Q: What is the target, and where does the binder sit?

A: It is a UPF0033 domain-containing protein from Sulfolobaceae. The binder, a nanobody, covers a mostly helical surface where methionines and aromatic rings lie among charged residues. All structures and outcomes here are computed, and none has been checked by experiment.

Q: Here is the target: MKVIKADGVCPMVVMDVFKEWNSLSEGQQEEILISTDWEAAALELEKWCKETGNEYEGYNKEGDRFNVKIRLVKKQLI

And the starting nanobody: DVQLVESGGGLVQAGGSLRLSCAASGFTSGFAIDYWGRQAPGKGREWVSGIIVSDGTIAYASSVKGRFTISRDNAKNTLYLQMNNLKPEDTALYYCARLLGRGGVAYQYWGQGTQVTVSS

Predicted complex (target, then binder):
């Protein structure tokens, strides 16, 4: 499972996840863990998953960080 | 549905500046990321900069940070890339693209590209 450390400012977390999704080939799936300081990023990632057809598996807090689990799914391209 | 048309490319001396535009038509409803990529001769595509349309979040590749500025005019549905202090290694076909998340489906759209050539 790939771990994405979101060390930038909060707004960058969704962009980091998009870049990973963009790197996938059609038909690929990848489970990732996003480590972030920002609970708001976990909520924005849930919205992103719903809009794009990716699978949001939730998040937990571990110390001062939030660990967000997502299954990236690339099944349709235009 | 969505069309993207780039303009503003050209030949420029090293140290110079160019401003690229990407005129978009079609929907921006839903989650959208507008971004620039580039492809140099004999190389793969490189992501350059992107903006999340809904909240204005911006990111840059490390190779262009501090020299390039992405912006978006929402009223005109137009994406811009201001490129300053250009270097010969910035020579590439620059293209704009959109990721649109809508109804649980991700769509990607690309423009045709505009050539940027930086002479030493």
């Amino acid at each position: 499972m790939k771990v994405i450390k979101a060390d930038g400012v909060c707004p960058m977390v969704v962009m980091d996840v998009f870049k990973e999704w963009n790197s996938l080939s059609e038909g690929q799936q990848e489970e990732i863990l996003i480590s972030t300081d920002w609970e708001a990023a976990a909520l924005e990632l849930e919205k992103w998953c719903k809009e794009t057809g990716n699978e949001y598996e939730g998040y937990n807090k571990e110390g001062d960080r939030f660990n967000v689990k997502i299954r990236l799914v690339k099944k349709q391209l235009i | 549905d969505v069309q993207l048309v780039e303009s503003g490319g050209g030949l420029v001396q090293a140290g110079g500046s160019l401003r690229l535009s990407c005129a978009a038509s079609g929907f921006t409803s839903g989650f959208a990321i507008d971004y620039w990529g580039r492809q140099a001769p004999g190389k793969g595509r490189e992501w350059v900069s992107g903006i999340i349309v809904s909240d204005g979040t911006i990111a840059y590749a490390s190779s262009v940070k501090g020299r390039f500025t992405i912006s978006r005019d929402n009223a005109k549905n137009t994406l811009y890339l201001q490129m300053n202090n250009l270097k010969p290694e910035d020579t590439a076909l620059y293209y704009c693209a959109r990721l649109l998340g809508r109804g649980g489906v991700a769509y990607q759209y690309w423009g045709q590209g505009t050539q940027v050539t930086v002479s030493s």

How do they meet?

A: Numbering runs sequentially along each chain, not by an antibody scheme. The binder's Phe31, Ile33 and Tyr35 in CDR1 cover target Val14, Met15, Phe18, Trp48 and Glu51. CDR2 lies over target Pro11, Met12, Val14 and Met15, framework Trp47 meets target Lys19, and CDR3 reaches target Phe18, Trp21 and the backbone around Glu51.

Q: The first round changes binder glycine 104 to lysine and tyrosine 109 to phenylalanine, both in CDR3. What happens?

A: The pair scores below the start. Gly104 makes backbone hydrogen bonds with target Glu51 and Gly53, and Tyr109 grazes target Ile78. The variant has no reliable pose, and neither substitution can be blamed separately.

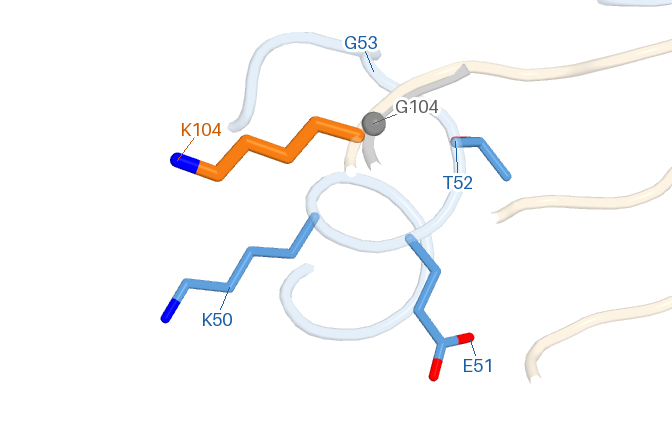
Glycine 104 to lysine near target Glu51 and Gly53, with the old residue gray, the new one orange and the target blue. These views use one predicted model apiece and draw its polar contacts as dashes; the description keeps to bonds found in a majority of the models.

Q: What about isoleucine 58 to threonine, in CDR2?

A: It is predicted to be harmless. Either side chain only brushes target Met12. Binder Ile52 gains contact with target Pro11, but the start remains the working design.

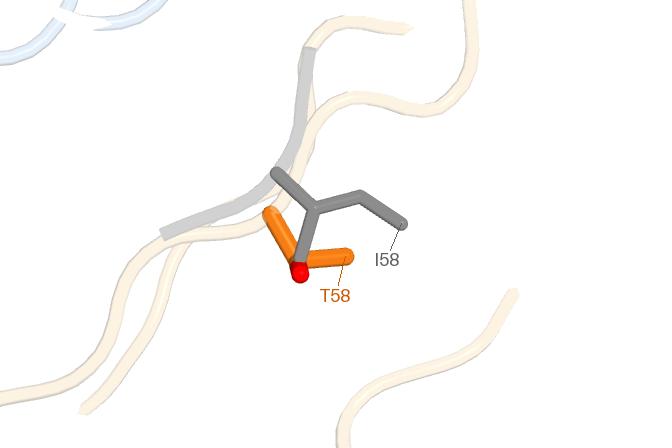
Isoleucine 58 to threonine, with no target residue near enough to draw.

Q: And threonine 57 to serine in CDR2, with glycine 101 to tyrosine in CDR3?

A: Together they are predicted to be harmful. Thr57 rests against target Pro11 and Met12, while Gly101 skims target Glu51 and Thr52. A ring may not fit at 101, but without a dependable pose that is conjecture.

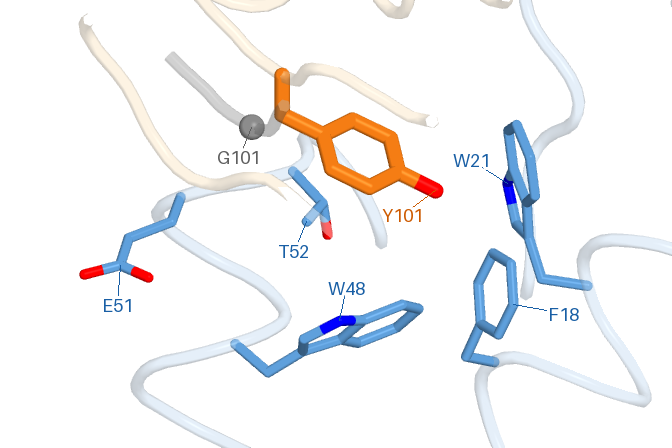
Glycine 101 to tyrosine near target Trp48, Glu51 and Thr52.

Q: How does tyrosine 109 to valine fare?

A: It scores below the working design and cannot be placed with confidence. The tyrosine's faint contact with target Ile78 does not explain this.

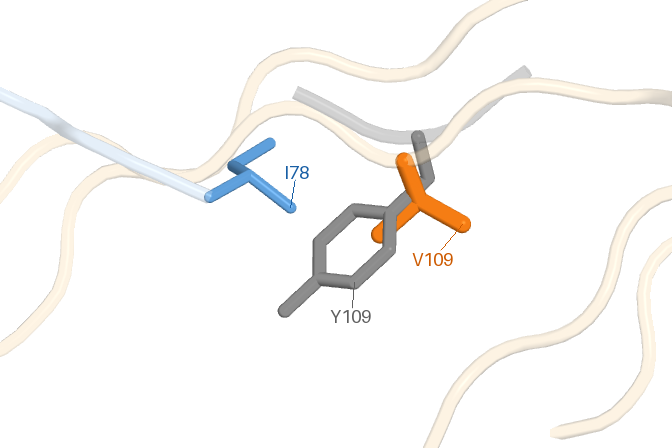
Tyrosine 109 to valine near target Ile78.

Q: And nearby, tyrosine 107 to histidine?

A: That scores level with the working design and is not kept. Packing against target Ile78 fades to light contact with Leu77 and Ile78, suggesting that this grip on the target's tail matters little.

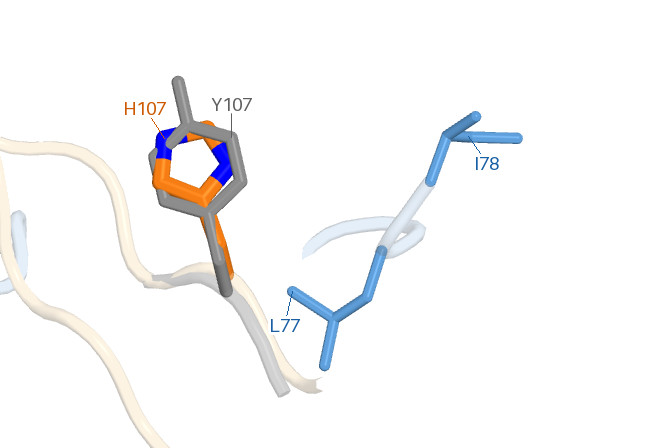
Tyrosine 107 to histidine beside target Leu77 and Ile78.

Q: What does alanine 59 to leucine do in CDR2?

A: It is predicted to be harmful. Alanine's methyl group sits against target Met15, and leucine yields no trustworthy pose, perhaps for lack of room.

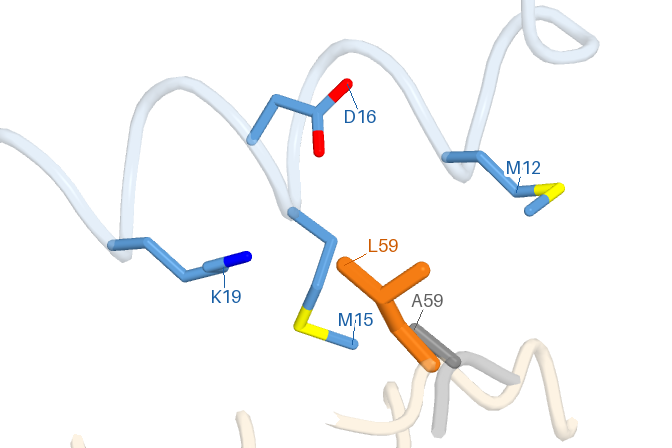
Alanine 59 to leucine near target Met12, Met15 and Lys19.

Q: And threonine 57 to valine?

A: This is predicted to be harmless, and the working design stays. The similarly shaped valine keeps the contacts with target Pro11 and Met12, so threonine's hydroxyl appears dispensable.

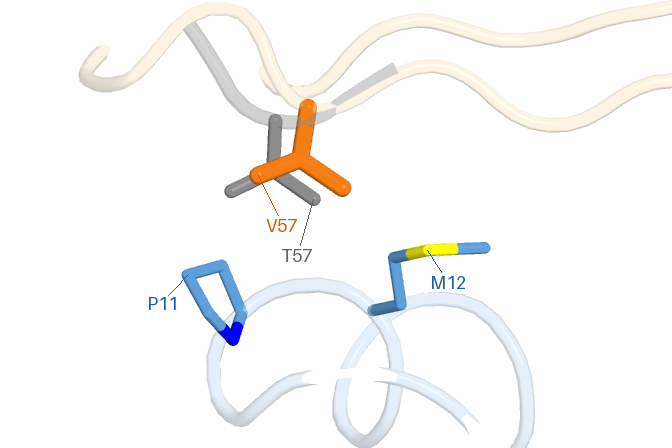
Threonine 57 to valine beside target Pro11 and Met12.

Q: What about glycine 104 to arginine?

A: The variant scores below the working design and has no convincing pose. Glycine can adopt backbone shapes that other residues resist, which may enable its hydrogen bonds to target Glu51 and Gly53.

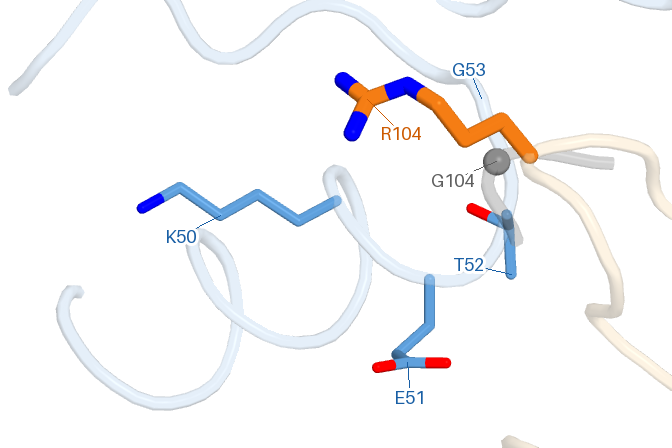
Glycine 104 to arginine near target Glu51 and Gly53.

Q: And alanine 106 to lysine, also in CDR3?

A: Lysine is predicted to be harmful. Ala106 nestles against target Trp21 and Thr52, where a long, charged chain probably fits poorly, though the new pose is too uncertain to tell.

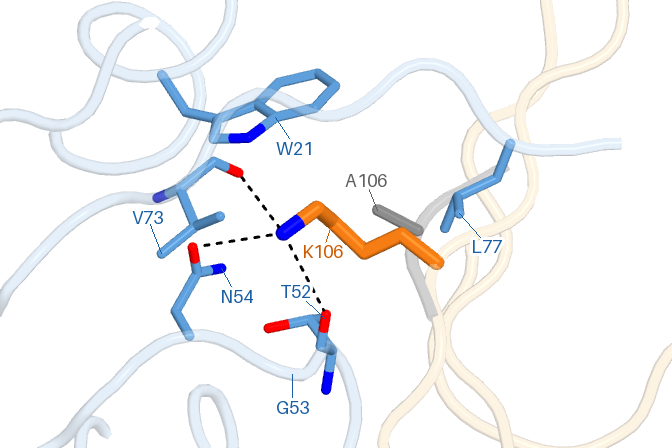
Alanine 106 to lysine near target Trp21 and Thr52.

Q: This round combines threonine 57 to isoleucine with two CDR3 substitutions, leucine 99 to phenylalanine and glycine 103 to asparagine. What follows?

A: It scores far above the working design and replaces it. Phe99 keeps leucine's contacts with target Phe18 and Trp21 and adds Trp48 and Thr52. Positions 57 and 103 keep their partners, while binder Phe31 loses its packing against target Glu51. A larger ring filling an aromatic hollow is a plausible cause, though the three substitutions arrive together.

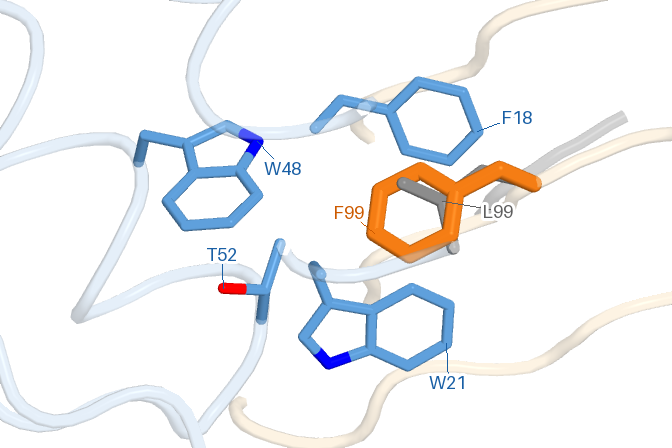
Leucine 99 to phenylalanine among target Phe18, Trp21, Trp48 and Thr52.

Q: From there, what about isoleucine 57 to serine with isoleucine 58 to threonine?

A: The pair scores about the same and is not retained. Ser57 only grazes target Pro11 and Met15, where isoleucine lies firmly against Pro11 and Met12. Position 58 still brushes target Met12, and binder Ile52 gains target Pro11, possibly compensating.

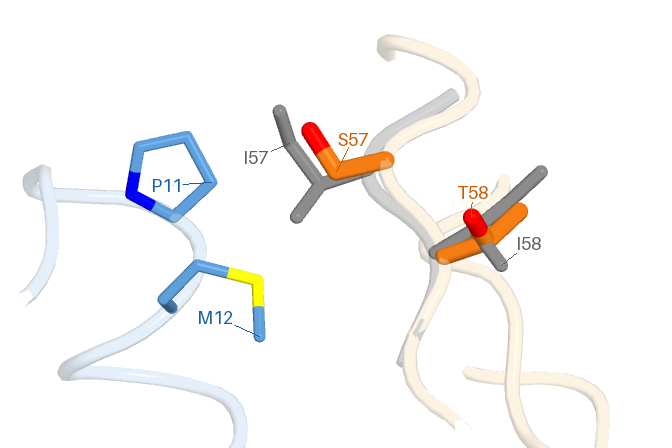
Isoleucine 57 to serine and isoleucine 58 to threonine near target Pro11 and Met12.

Q: And phenylalanine 99 to valine with glycine 104 to arginine?

A: They are predicted to be very harmful, leaving no credible pose. Valine is probably too short to span the target's aromatic hollow, but arginine is already unfavorable alone, so the blame cannot be divided.

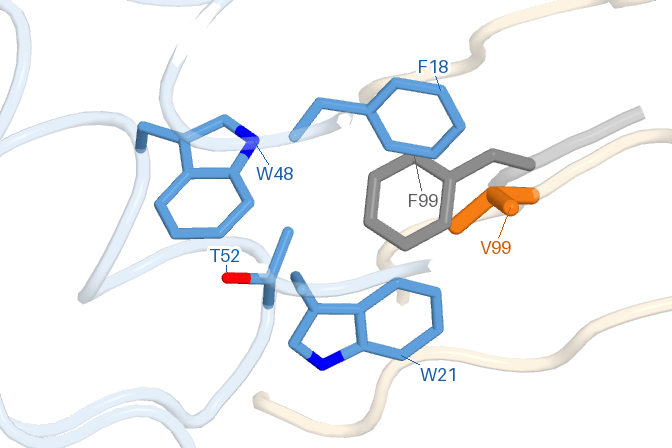
Phenylalanine 99 to valine among target Phe18, Trp21 and Trp48.

Q: What about phenylalanine 31 to isoleucine in CDR1, plus arginine 102 to tyrosine and glutamine 108 to tyrosine in CDR3?

A: That scores far below the working design. Position 31 keeps target Trp48 but trades Val14 for Glu51, and 102 keeps its backbone bond to target Glu51. Position 108 stays on target Trp21, adds Lys74 and Leu77, and moves its hydrogen bond from Asn22 to Glu26. Extra contacts evidently guarantee nothing, and no single culprit is isolated.

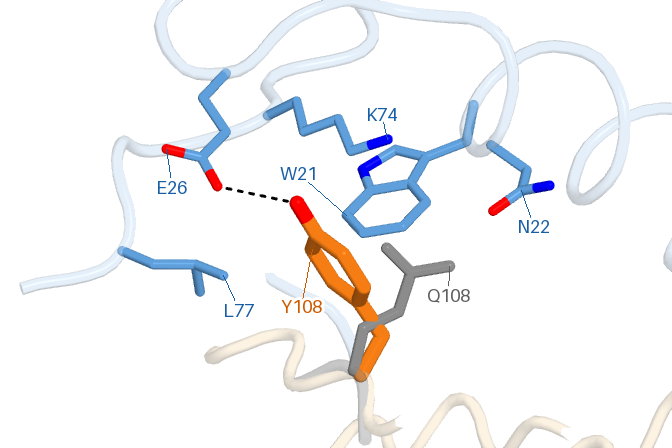
Glutamine 108 to tyrosine near target Trp21, Asn22 and Glu26.

Q: And returning asparagine 103 to glycine?

A: It is predicted to be harmless, and Asn103 stays. Both residues merely skim target Glu51. With 57 also tolerant, this points to Phe99 as the likely source of the earlier gain.

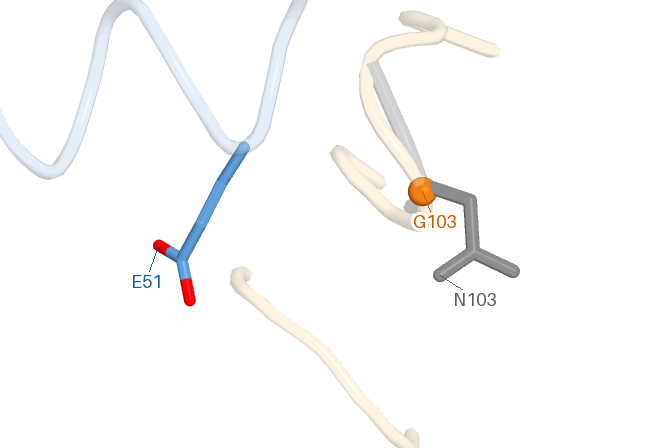
Asparagine 103 to glycine beside target Glu51.

Q: How about phenylalanine 99 to tyrosine with glycine 104 to glutamate?

A: The combination scores far below the working design. Tyr99 keeps phenylalanine's partners, while Glu104 retains the backbone bond to target Gly53 but loses the one to Glu51. Either substitution could be responsible.

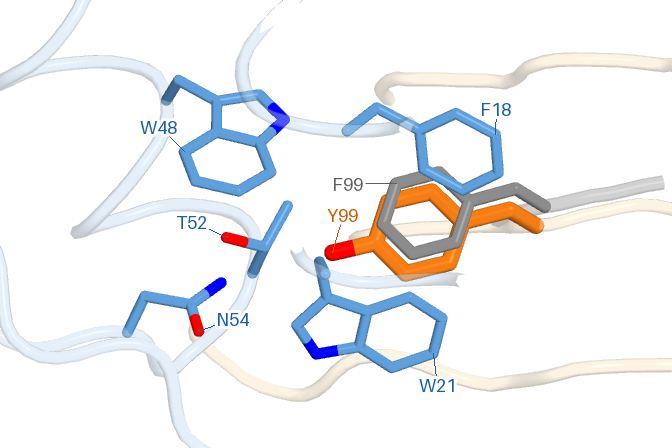
Phenylalanine 99 to tyrosine among target Phe18, Trp21 and Trp48.

Q: And phenylalanine 99 to tyrosine alone?

A: It is predicted to be very harmful. The ring still meets target Phe18, Trp21, Trp48 and Thr52, but binder Ala106 loses its packing against Trp21. The added hydroxyl may be costly to bury, or may nudge the loop aside.

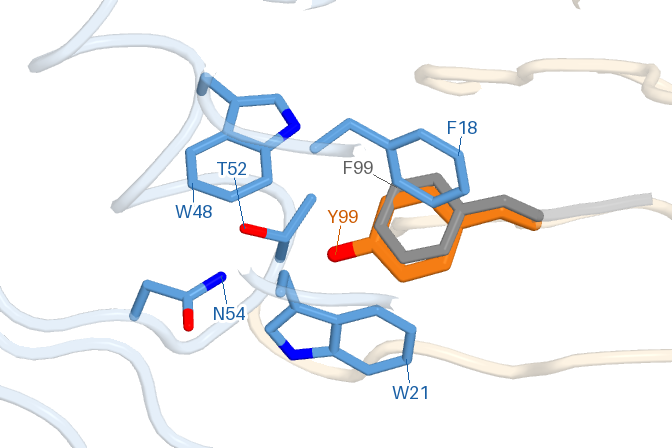
Phenylalanine 99 to tyrosine near target Trp21, Thr52 and Asn54.

Q: What about threonine 28 to isoleucine in CDR1, with isoleucine 57 to threonine?

A: This scores above the working design, and both are carried forward. Neither residue at 28 makes steady contact with the target, and both at 57 lie against target Pro11 and Met12, so the contacts leave the gain unexplained.

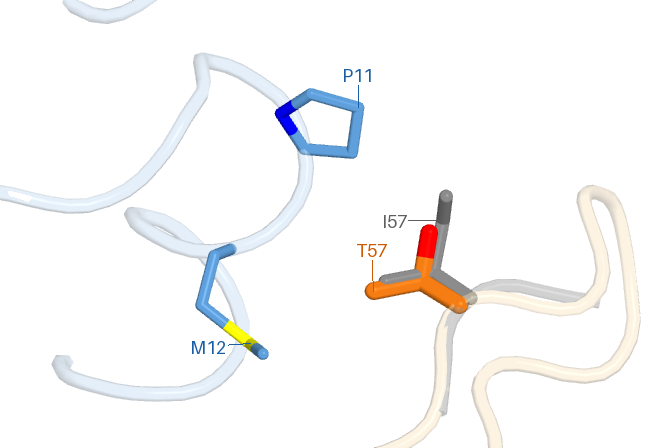
Isoleucine 57 to threonine beside target Pro11 and Met12.

Q: And glycine 30 to glutamate, in CDR1?

A: It is predicted to be helpful and is kept. Gly30 brushes target Glu51, whereas Glu30 lies near target Glu44, a like charge that should repel it. However, binder Phe31 leaves target Val14 and gains Lys47 and Glu51, a shift that may outweigh the repulsion.

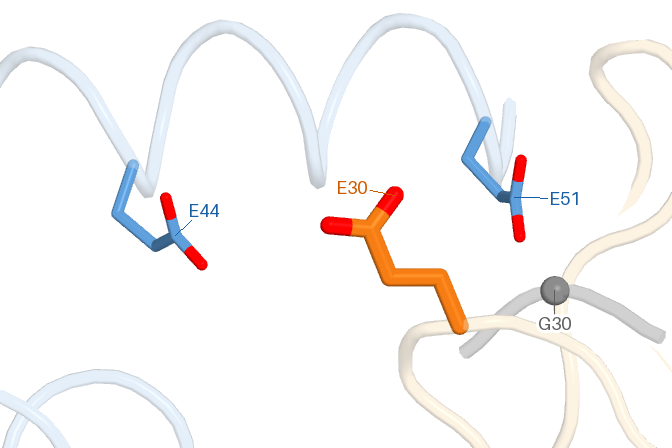
Glycine 30 to glutamate near target Glu44 and Glu51, with the old binder laid onto the new pose.

Q: Which design is best overall?

A: That latest one, which scores far above the start and has a confidently predicted interface. It carries Ile28, Glu30, Phe99 and Asn103: DVQLVESGGGLVQAGGSLRLSCAASGFISEFAIDYWGRQAPGKGREWVSGIIVSDGTIAYASSVKGRFTISRDNAKNTLYLQMNNLKPEDTALYYCARFLGRNGVAYQYWGQGTQVTVSS

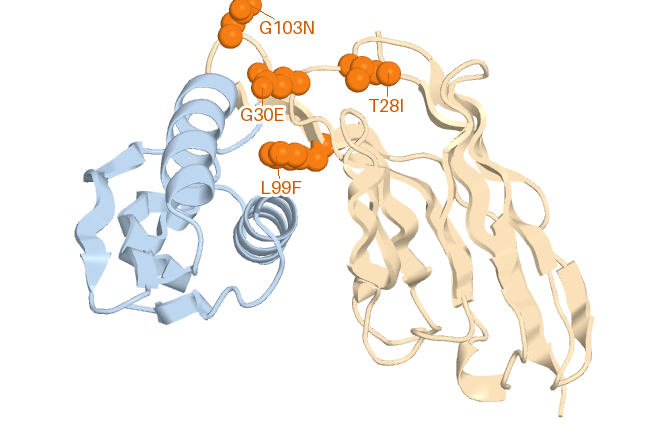
The whole final complex, target pale blue and binder pale orange, with side chains that differ from the start as orange spheres.

Q: So what does this target want from a binder?

A: The predictions favor phenylalanine at binder position 99, against target Phe18, Trp21, Trp48 and Thr52. Binder Phe31, Ile33, Tyr35, Trp47 and Ile52 supply further packing, and Gln108 hydrogen-bonds to target Asn22, though none of these is varied alone. The predictions also favor glycine at 104, where CDR3 pairs with the target's backbone, and small alanines at 59 and 106. Glutamate is preferred to glycine at 30, while 57, 58, 103 and 107 tolerate the alternatives tried. They argue against a hydroxyl on the ring at 99, long side chains at 104 or 106, leucine at 59 and valine at 109.